# A minibinder against the ModA-related protein of Sulfolobales

Target, a molybdenum transport protein ModA-related protein (ModA), possibly a single domain: MRFRFKIWIEAEDGKPLIGKGGVKLLRAIEETGSLSSASKSLGVSYKFAWEYVKRINEILSDSVEMRKGGKNAGGSKVNEKLDKLLNIYEEAQKEISEILEKYNKKINEVLNQEGEKA

Starting binder, 92 residues: MKVLSKEGKEKDVKILLSLDDKNKMYLEVTAKDENGEESKIVIFLSGKDSREDLEELQKNFDKYAKLIMKELDISYESFLKIFEEIEDLVDI

Predicted starting complex, target first:
Amino acid sequence: MRFRFKIWIEAEDGKPLIGKGGVKLLRAIEETGSLSSASKSLGVSYKFAWEYVKRINEILSDSVEMRKGGKNAGGSKVNEKLDKLLNIYEEAQKEISEILEKYNKKINEVLNQEGEKA
Amino acid sequence: MKVLSKEGKEKDVKILLSLDDKNKMYLEVTAKDENGEESKIVIFLSGKDSREDLEELQKNFDKYAKLIMKELDISYESFLKIFEEIEDLVDI
Repeated sequence: MRFRFKIWIEAEDGKPLIGKGGVKLLRAIEETGSLSSASKSLGVSYKFAWEYVKRINEILSDSVEMRKGGKNAGGSKVNEKLDKLLNIYEEAQKEISEILEKYNKKINEVLNQEGEKA
Repeated sequence: MKVLSKEGKEKDVKILLSLDDKNKMYLEVTAKDENGEESKIVIFLSGKDSREDLEELQKNFDKYAKLIMKELDISYESFLKIFEEIEDLVDI
């Protein structure tokens, strides 16, 4: 028995913009330099990844440079602003996880305390 | 990803999140046994809102557990790993 959680960054229209899957995709683009390679590594289609990046660029004004074929290390890139947003998401994910781990221990103490009284 | 059948034999599972030719979102989960035999299940999502699609998956957890475990012949623990990955992919 344990806590679970999801966090996401919303755009001004209230719609989800960056969740855990989006962070994984954008980090994969940053690491591989290629939208094609990033989509393959995550198990999303190229078309799906392209539509997601298109939405990111509409909201965050050209934050992902898209180049066909990923010709070199600079083929597809994440800009500094988006990289900072990904860092913020990852920090929040880590901190919430650490907090919930404390409460997961409390849940386990309750369950073990019941067994001891039996 | 490596998972186990209910008998403890290894299977390779591949999860693909994709769009069809009408831009409908779907998940394709394929399991391949040691003999190279494949089984597959396709799950359609609205694709309109990732929070709503995630809620739909979670609300129907038991339905997907029964369906995926039966169609792919995998353990409950393997289903839990697959379902968590599905949740991460849909949580765009």

The binder met three neighbouring parts of the target. Its second strand paired with the target's G43–S45 loop, beside a helix bearing K47, F48 and Y52. Its C-terminal end lay against the target's G19–G22 backbone, near the basic R4, K6, K20 and K24. The start of its first helix rested on target W8 and P16.

Every structure and outcome here is a computed prediction, not a laboratory measurement. Substitutions always refer to the binder, and each variant was built on, and compared with, the best design so far.

## The paired strand and the acidic C-terminal end

L17Y/D91A changed two residues that made backbone hydrogen bonds. Binder L17 paired with target G43 and S45 while leaning on V44 and F48, and binder D91 paired with target K20 and G21. What this produced was much weaker predicted binding. The binder had no reliable placement, so there were no new contacts to interpret.

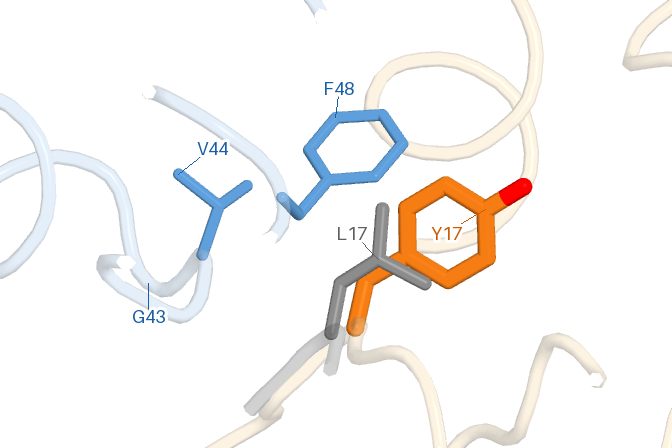
L17Y near target G43, V44 and F48, with the old side chain gray, the new one orange and target residues blue. Each close-up shows one of several predicted models, with close polar atoms joined by dashes; the text follows the consensus of the predictions, so the two can differ.

D49I/D88Y removed two acids. Binder D49 had touched target P16, while binder D88 had formed salt bridges with target K6, K20 and K24 and a backbone bond to G21. My read was a large loss in predicted affinity. The isoleucine lay against target F48 and Y52, the tyrosine only against K24, and the binder's tail lost hydrogen bonds. Taking a carboxylate out of a lysine cluster was a likely cost.

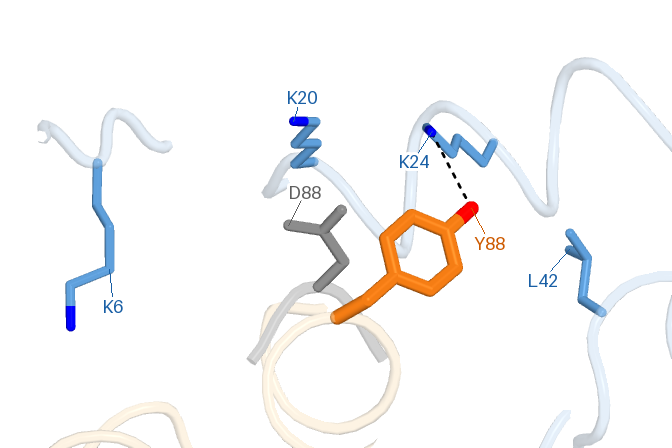
D88Y with target K6, K20, K24 and L42.

In S18T/R51I, the old serine had hydrogen-bonded to target S45 and the arginine had rested on target W8 and P16. The computed verdict was reduced binding. Both replacements kept those contacts, though binder D91 lost some of its hold on target G19 and K20. The local contacts did not explain the decline.

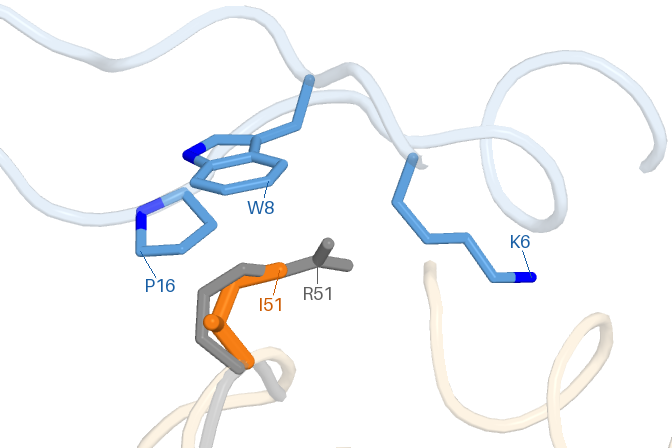
R51I with target K6, W8 and P16.

L17E/R51I combined the same replacement over target W8 and P16 with an acid in place of the leucine beside target V44 and F48. The pair produced far weaker modelled binding. No dependable complex emerged, perhaps because a charge is costly to desolvate against nonpolar side chains.

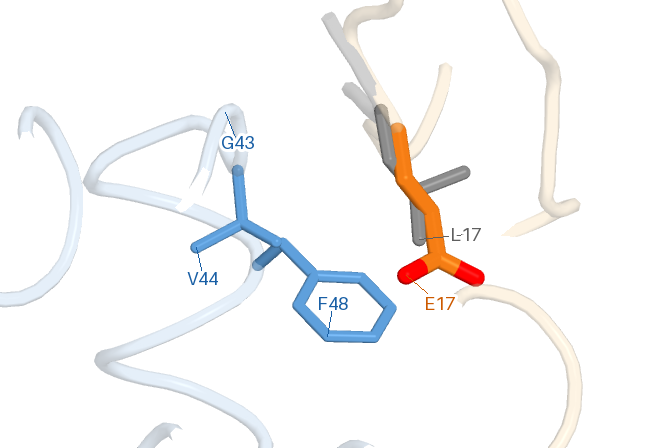
L17E with target G43, V44 and F48.

L17R/D88Q put the opposite charge beside target V44 and F48 and neutralized the aspartate that had bridged the target's lysines. I read the prediction as a large loss of affinity. Again the binding mode was unresolved, and either substitution could have been responsible.

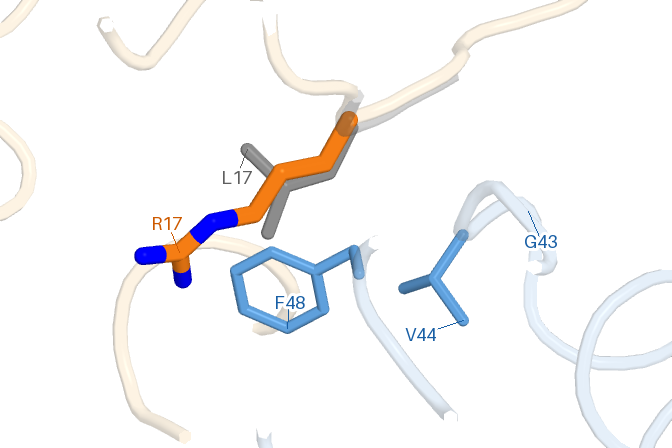
L17R with target G43, V44 and F48.

## The tail and the first helix

D91L/I92K altered the binder's tail, which had hydrogen-bonded along target G19–G22, with the isoleucine nestled against target G22, F48 and Y52. The verdict was reduced predicted binding. The leucine moved onto target K6 and W8, and the lysine still reached F48 and Y52, but the backbone bonds of both were gone. The tail had apparently slipped from its seat.

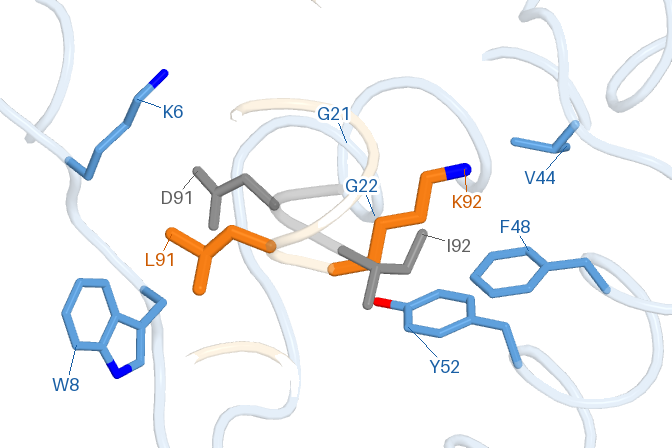
I92K and D91L with target K6, W8, G21, G22, V44, F48 and Y52.

R51P/E84D replaced the arginine on target W8 and P16 and shortened a glutamate that grazed target R4. What came out was weaker computed binding. Proline kept the arginine's contacts, the aspartate made no lasting ones, and binder D88 lost its bonds to target G21 and K24. A small shift of the binder's helices may have reached the C-terminal end.

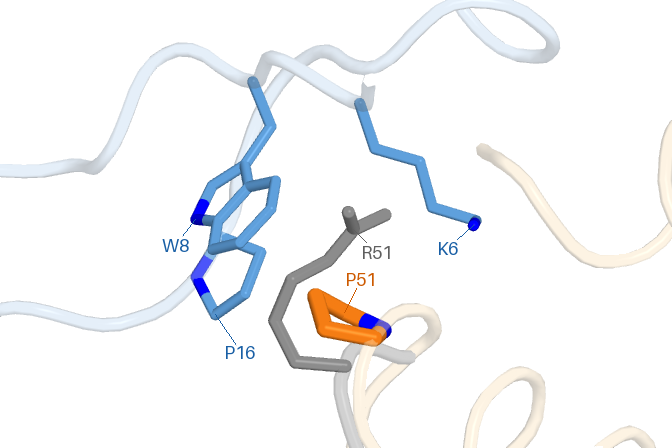
R51P with target K6, W8 and P16.

S18A/D91N removed the hydroxyl bonded to target S45 and turned the acid lying along target G19–G21 into an amide. My read was a gain in predicted affinity, and both substitutions were carried forward. Binder N91 kept the backbone pairing and added a hydrogen bond to the backbone of target I7, while the alanine only brushed target S45 and F48. Elsewhere, binder R51 bonded to the backbone of target G14, and binder L89 reached target L42. An amide can donate a hydrogen bond where a carboxylate cannot, which may have helped, although the alanine's share was not separable.

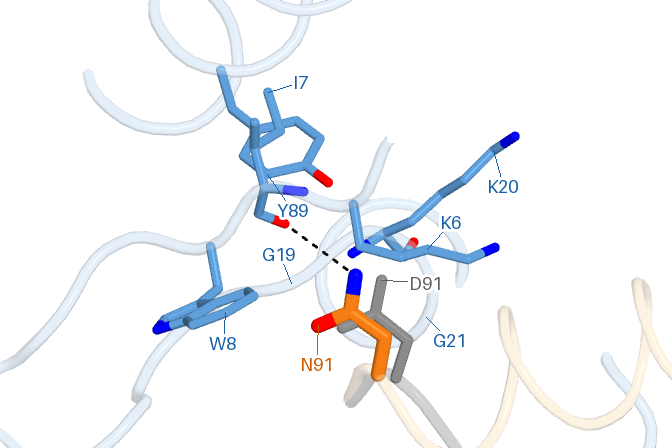
D91N with target K6, I7, W8, G19, K20, G21 and Y89.

## The strand edge and the polar rim

In D20L/D88E, binder D20 had made a backbone hydrogen bond with target K47, and binder D88 had bridged target K6 and K20. The modelled verdict was sharply reduced binding. The glutamate bridged target K20 and K24 instead, the leucine scarcely met K47, and binder N23 lost its bond to that lysine. Keeping the charge at binder position 88 was not enough here, so its reach, the bonds to target K47, or both probably mattered.

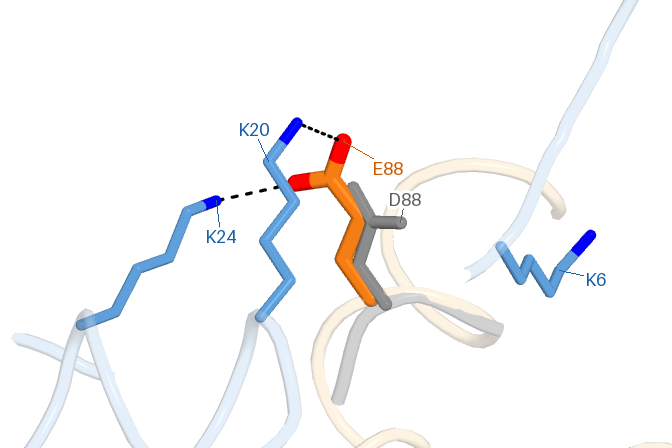
D88E with target K6, K20 and K24.

I15V/L17F trimmed an isoleucine that skimmed target G43 and enlarged the leucine on target F48. This produced weaker predicted binding. The valine still skimmed G43, and the phenylalanine kept the strand pairing and touched both target V44 and F48, but binder D49 left target P16. Extra bulk on the strand may have tilted the binder.

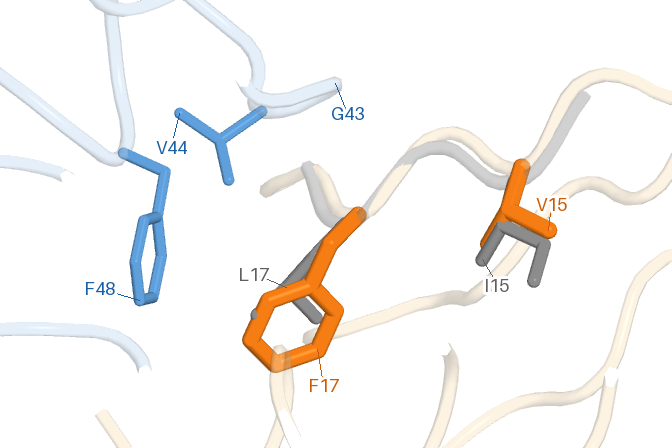
L17F and I15V with target G43, V44 and F48.

R51A/E85A cut back two long side chains. The arginine had covered target W8 and P16, bridged E10 and bonded to G14, while the glutamate had just reached target K24. I saw no real difference in predicted affinity, and the variant was not kept. Binder A51 retained only target W8, suggesting that the arginine's polar contacts were worth little, as often happens where water competes for them.

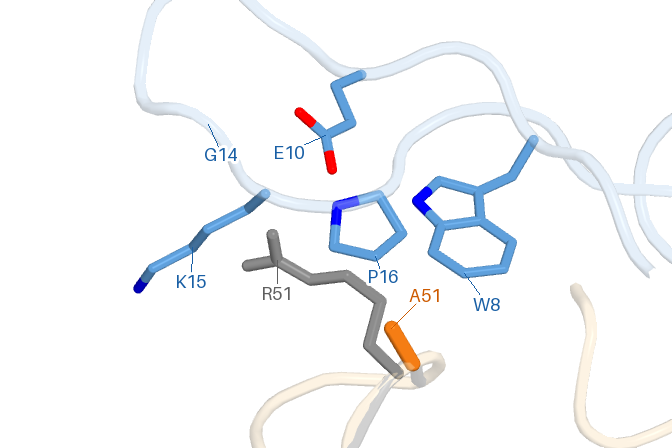
R51A with target W8, E10, G14, K15 and P16.

S50W/E87Q enlarged a serine at the edge of target P16 and neutralized a glutamate that bridged target R4 and lay against K6. The verdict was greatly reduced computed binding. The tryptophan settled on target W8 and P16, but binder D49 lost P16, and the glutamine merely grazed target K6. Binder E84 took up target R4, apparently without making up for the missing acid or the added bulk.

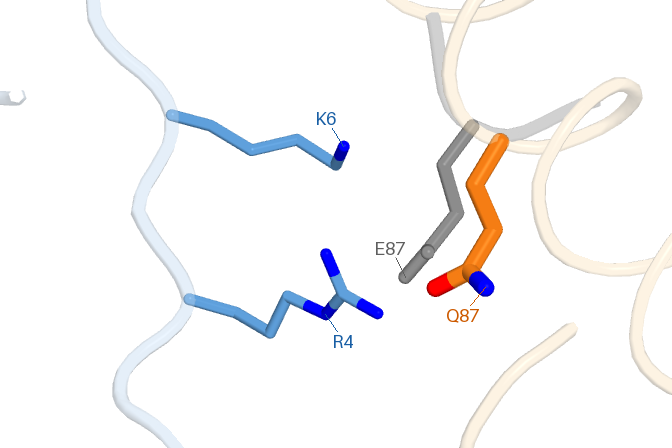
E87Q with target R4 and K6.

## The tail's seat and the target loop

E7D/N91S changed a loop residue with no stable target contact and the asparagine bonded to target I7, K20 and G21. The result was much weaker predicted binding. The aspartate remained unengaged, the serine only brushed target K6 and G19–G21, and packing on target P16 and L42 was lost. Serine was probably too short to hold the tail as asparagine had.

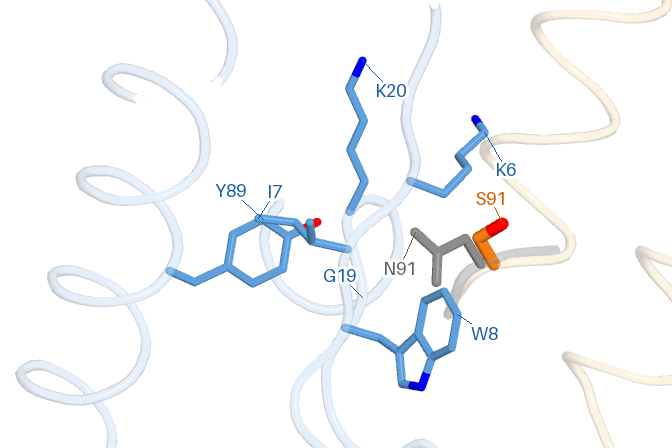
N91S with target K6, I7, W8, G19, K20 and Y89.

L17G/I92M removed the leucine side chain on target F48 and replaced the isoleucine seated among target G21, G22, F48 and Y52. My read was a gain in modelled affinity, and this became the best design so far. Glycine preserved the backbone bonds to target G43 and S45. Methionine kept the isoleucine's contacts and extended to target L25, while binder L89 gained target V44. The longer, flexible side chain plausibly filled the pocket better, and glycine may have let the strand settle, but neither was tested alone.

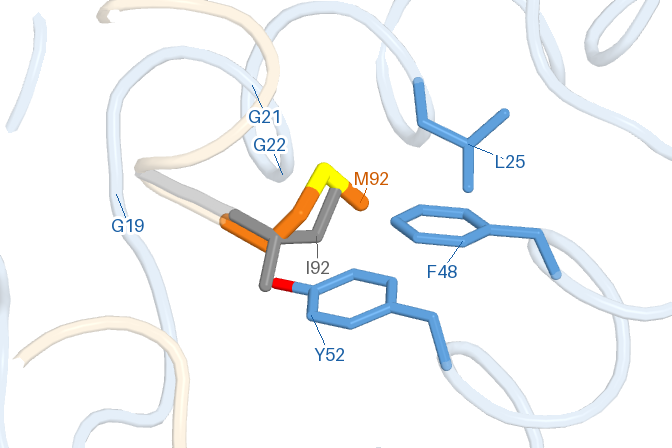
I92M with target G19, G21, G22, L25, F48 and Y52.

In L16F/D62S, the leucine had rested on target V44 and the aspartate had made no persistent contact. The computed verdict was improved binding, and both were kept. The phenylalanine spread across target G43, V44 and S45, while the serine stayed off the interface. A flat ring covering more of the loop seemed the likelier cause, though an indirect effect of the serine remained possible.

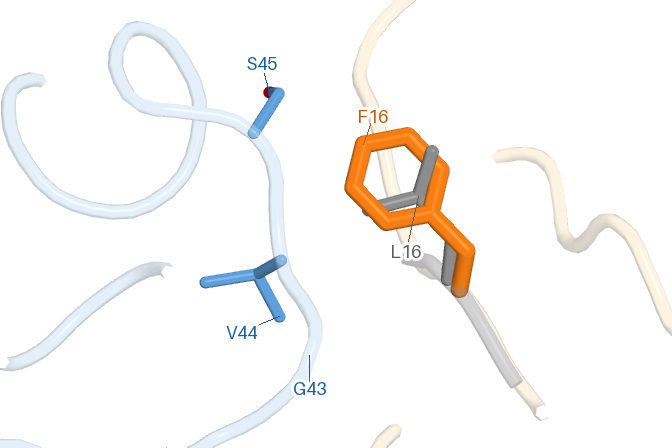
L16F with target G43, V44 and S45.

## The basic patch and the binder's sheet

D20Y/E87R replaced an aspartate now only glancing off target K47 and reversed the charge that paired with target R4. What this produced was far weaker predicted binding. The tyrosine found no steady partner, the arginine sat close to target K6, and binder N23 lost its bond to target K47. Repulsion in place of a salt bridge probably contributed.

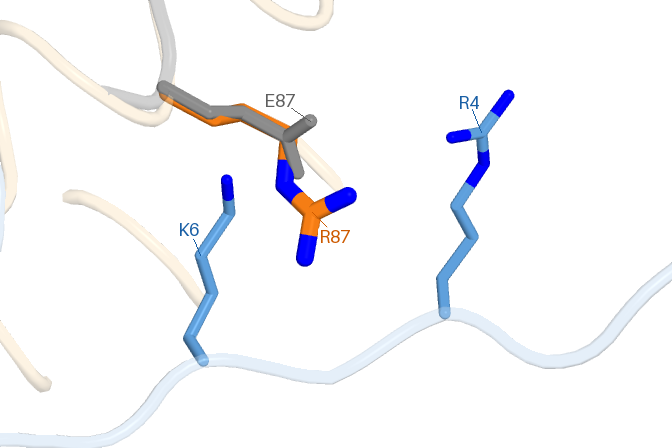
E87R with target R4 and K6.

M25E/E87W exchanged the methionine on target F48 and, again, the glutamate paired with target R4. I read this as a loss in predicted affinity. The new glutamate stayed against F48, and the tryptophan lay on target K6 and W8. That packing presumably could not repay both a lost salt bridge and a charge beside an aromatic ring.

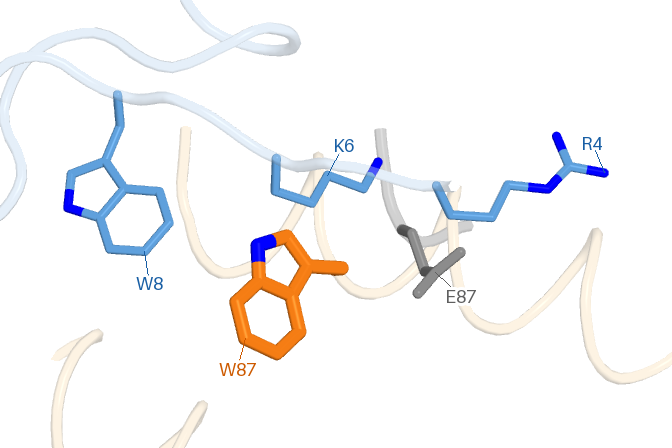
E87W with target R4, K6 and W8.

F16Y/L54Y added a hydroxyl to the ring covering target G43–S45 and replaced a leucine touching target K6. The verdict was reduced modelled binding. Both tyrosines kept their predecessors' partners, and binder D88 even gained a salt bridge to target K24, so the contacts offered no explanation.

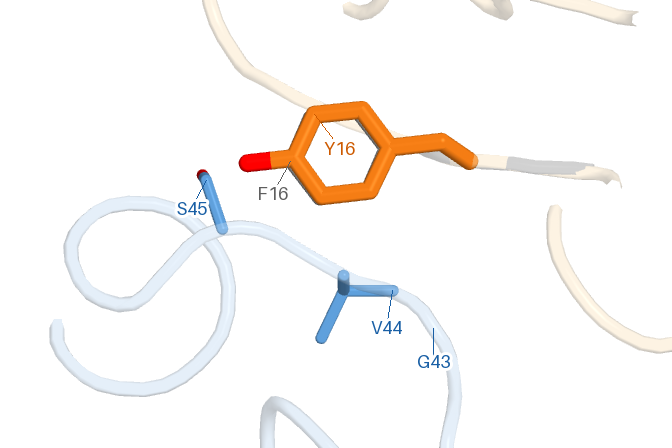
F16Y with target G43, V44 and S45.

## The whole interface

The best design overall carried L16F/L17G/S18A/D62S/D91N/I92M. It was predicted to bind far better than the starting design, with a confidently modelled interface.

Its sequence: MKVLSKEGKEKDVKIFGALDDKNKMYLEVTAKDENGEESKIVIFLSGKDSREDLEELQKNFSKYAKLIMKELDISYESFLKIFEEIEDLVNM

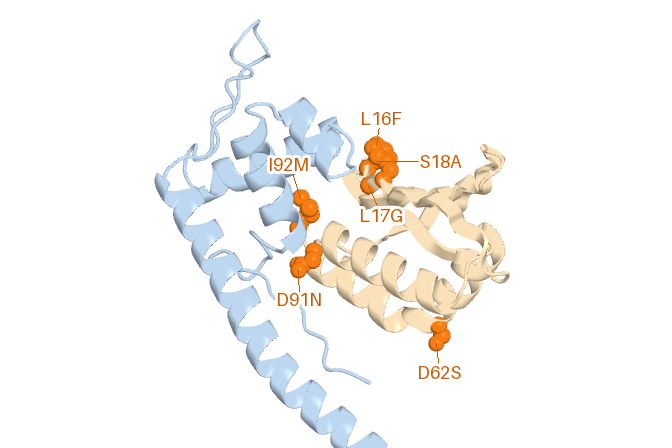
The final complex, with the target pale blue, the binder pale orange and side chains that differ from the start as orange spheres.

Because substitutions came in pairs, preferences at single positions remain inferences. The predictions favored a binder held by backbone hydrogen bonds in two places. At the tail, along target G19–G22, they favored asparagine at binder position 91, bonding to target I7, and a flexible hydrophobe at 92, reaching target L25, F48 and Y52. On the strand, along target G43–S45, they favored phenylalanine at binder position 16, followed by small residues at 17 and 18.

Around these anchors, the favored designs kept binder E87 facing target R4, binder D88 between target K6 and K20, binder L19 and M25 on target F48, and binder N23 bonded to target K47. Binder R51 appeared replaceable by alanine, although variants with isoleucine or proline there fell back.

On the binder, the predictions argued against aromatic or charged residues at 17, any tested replacement of the acids at 87 and 88, alanine, leucine or serine at 91, and lysine at 92. Even conservative changes appeared in poorer variants, so side-chain length and hydrogen-bonding geometry deserve attention alongside charge.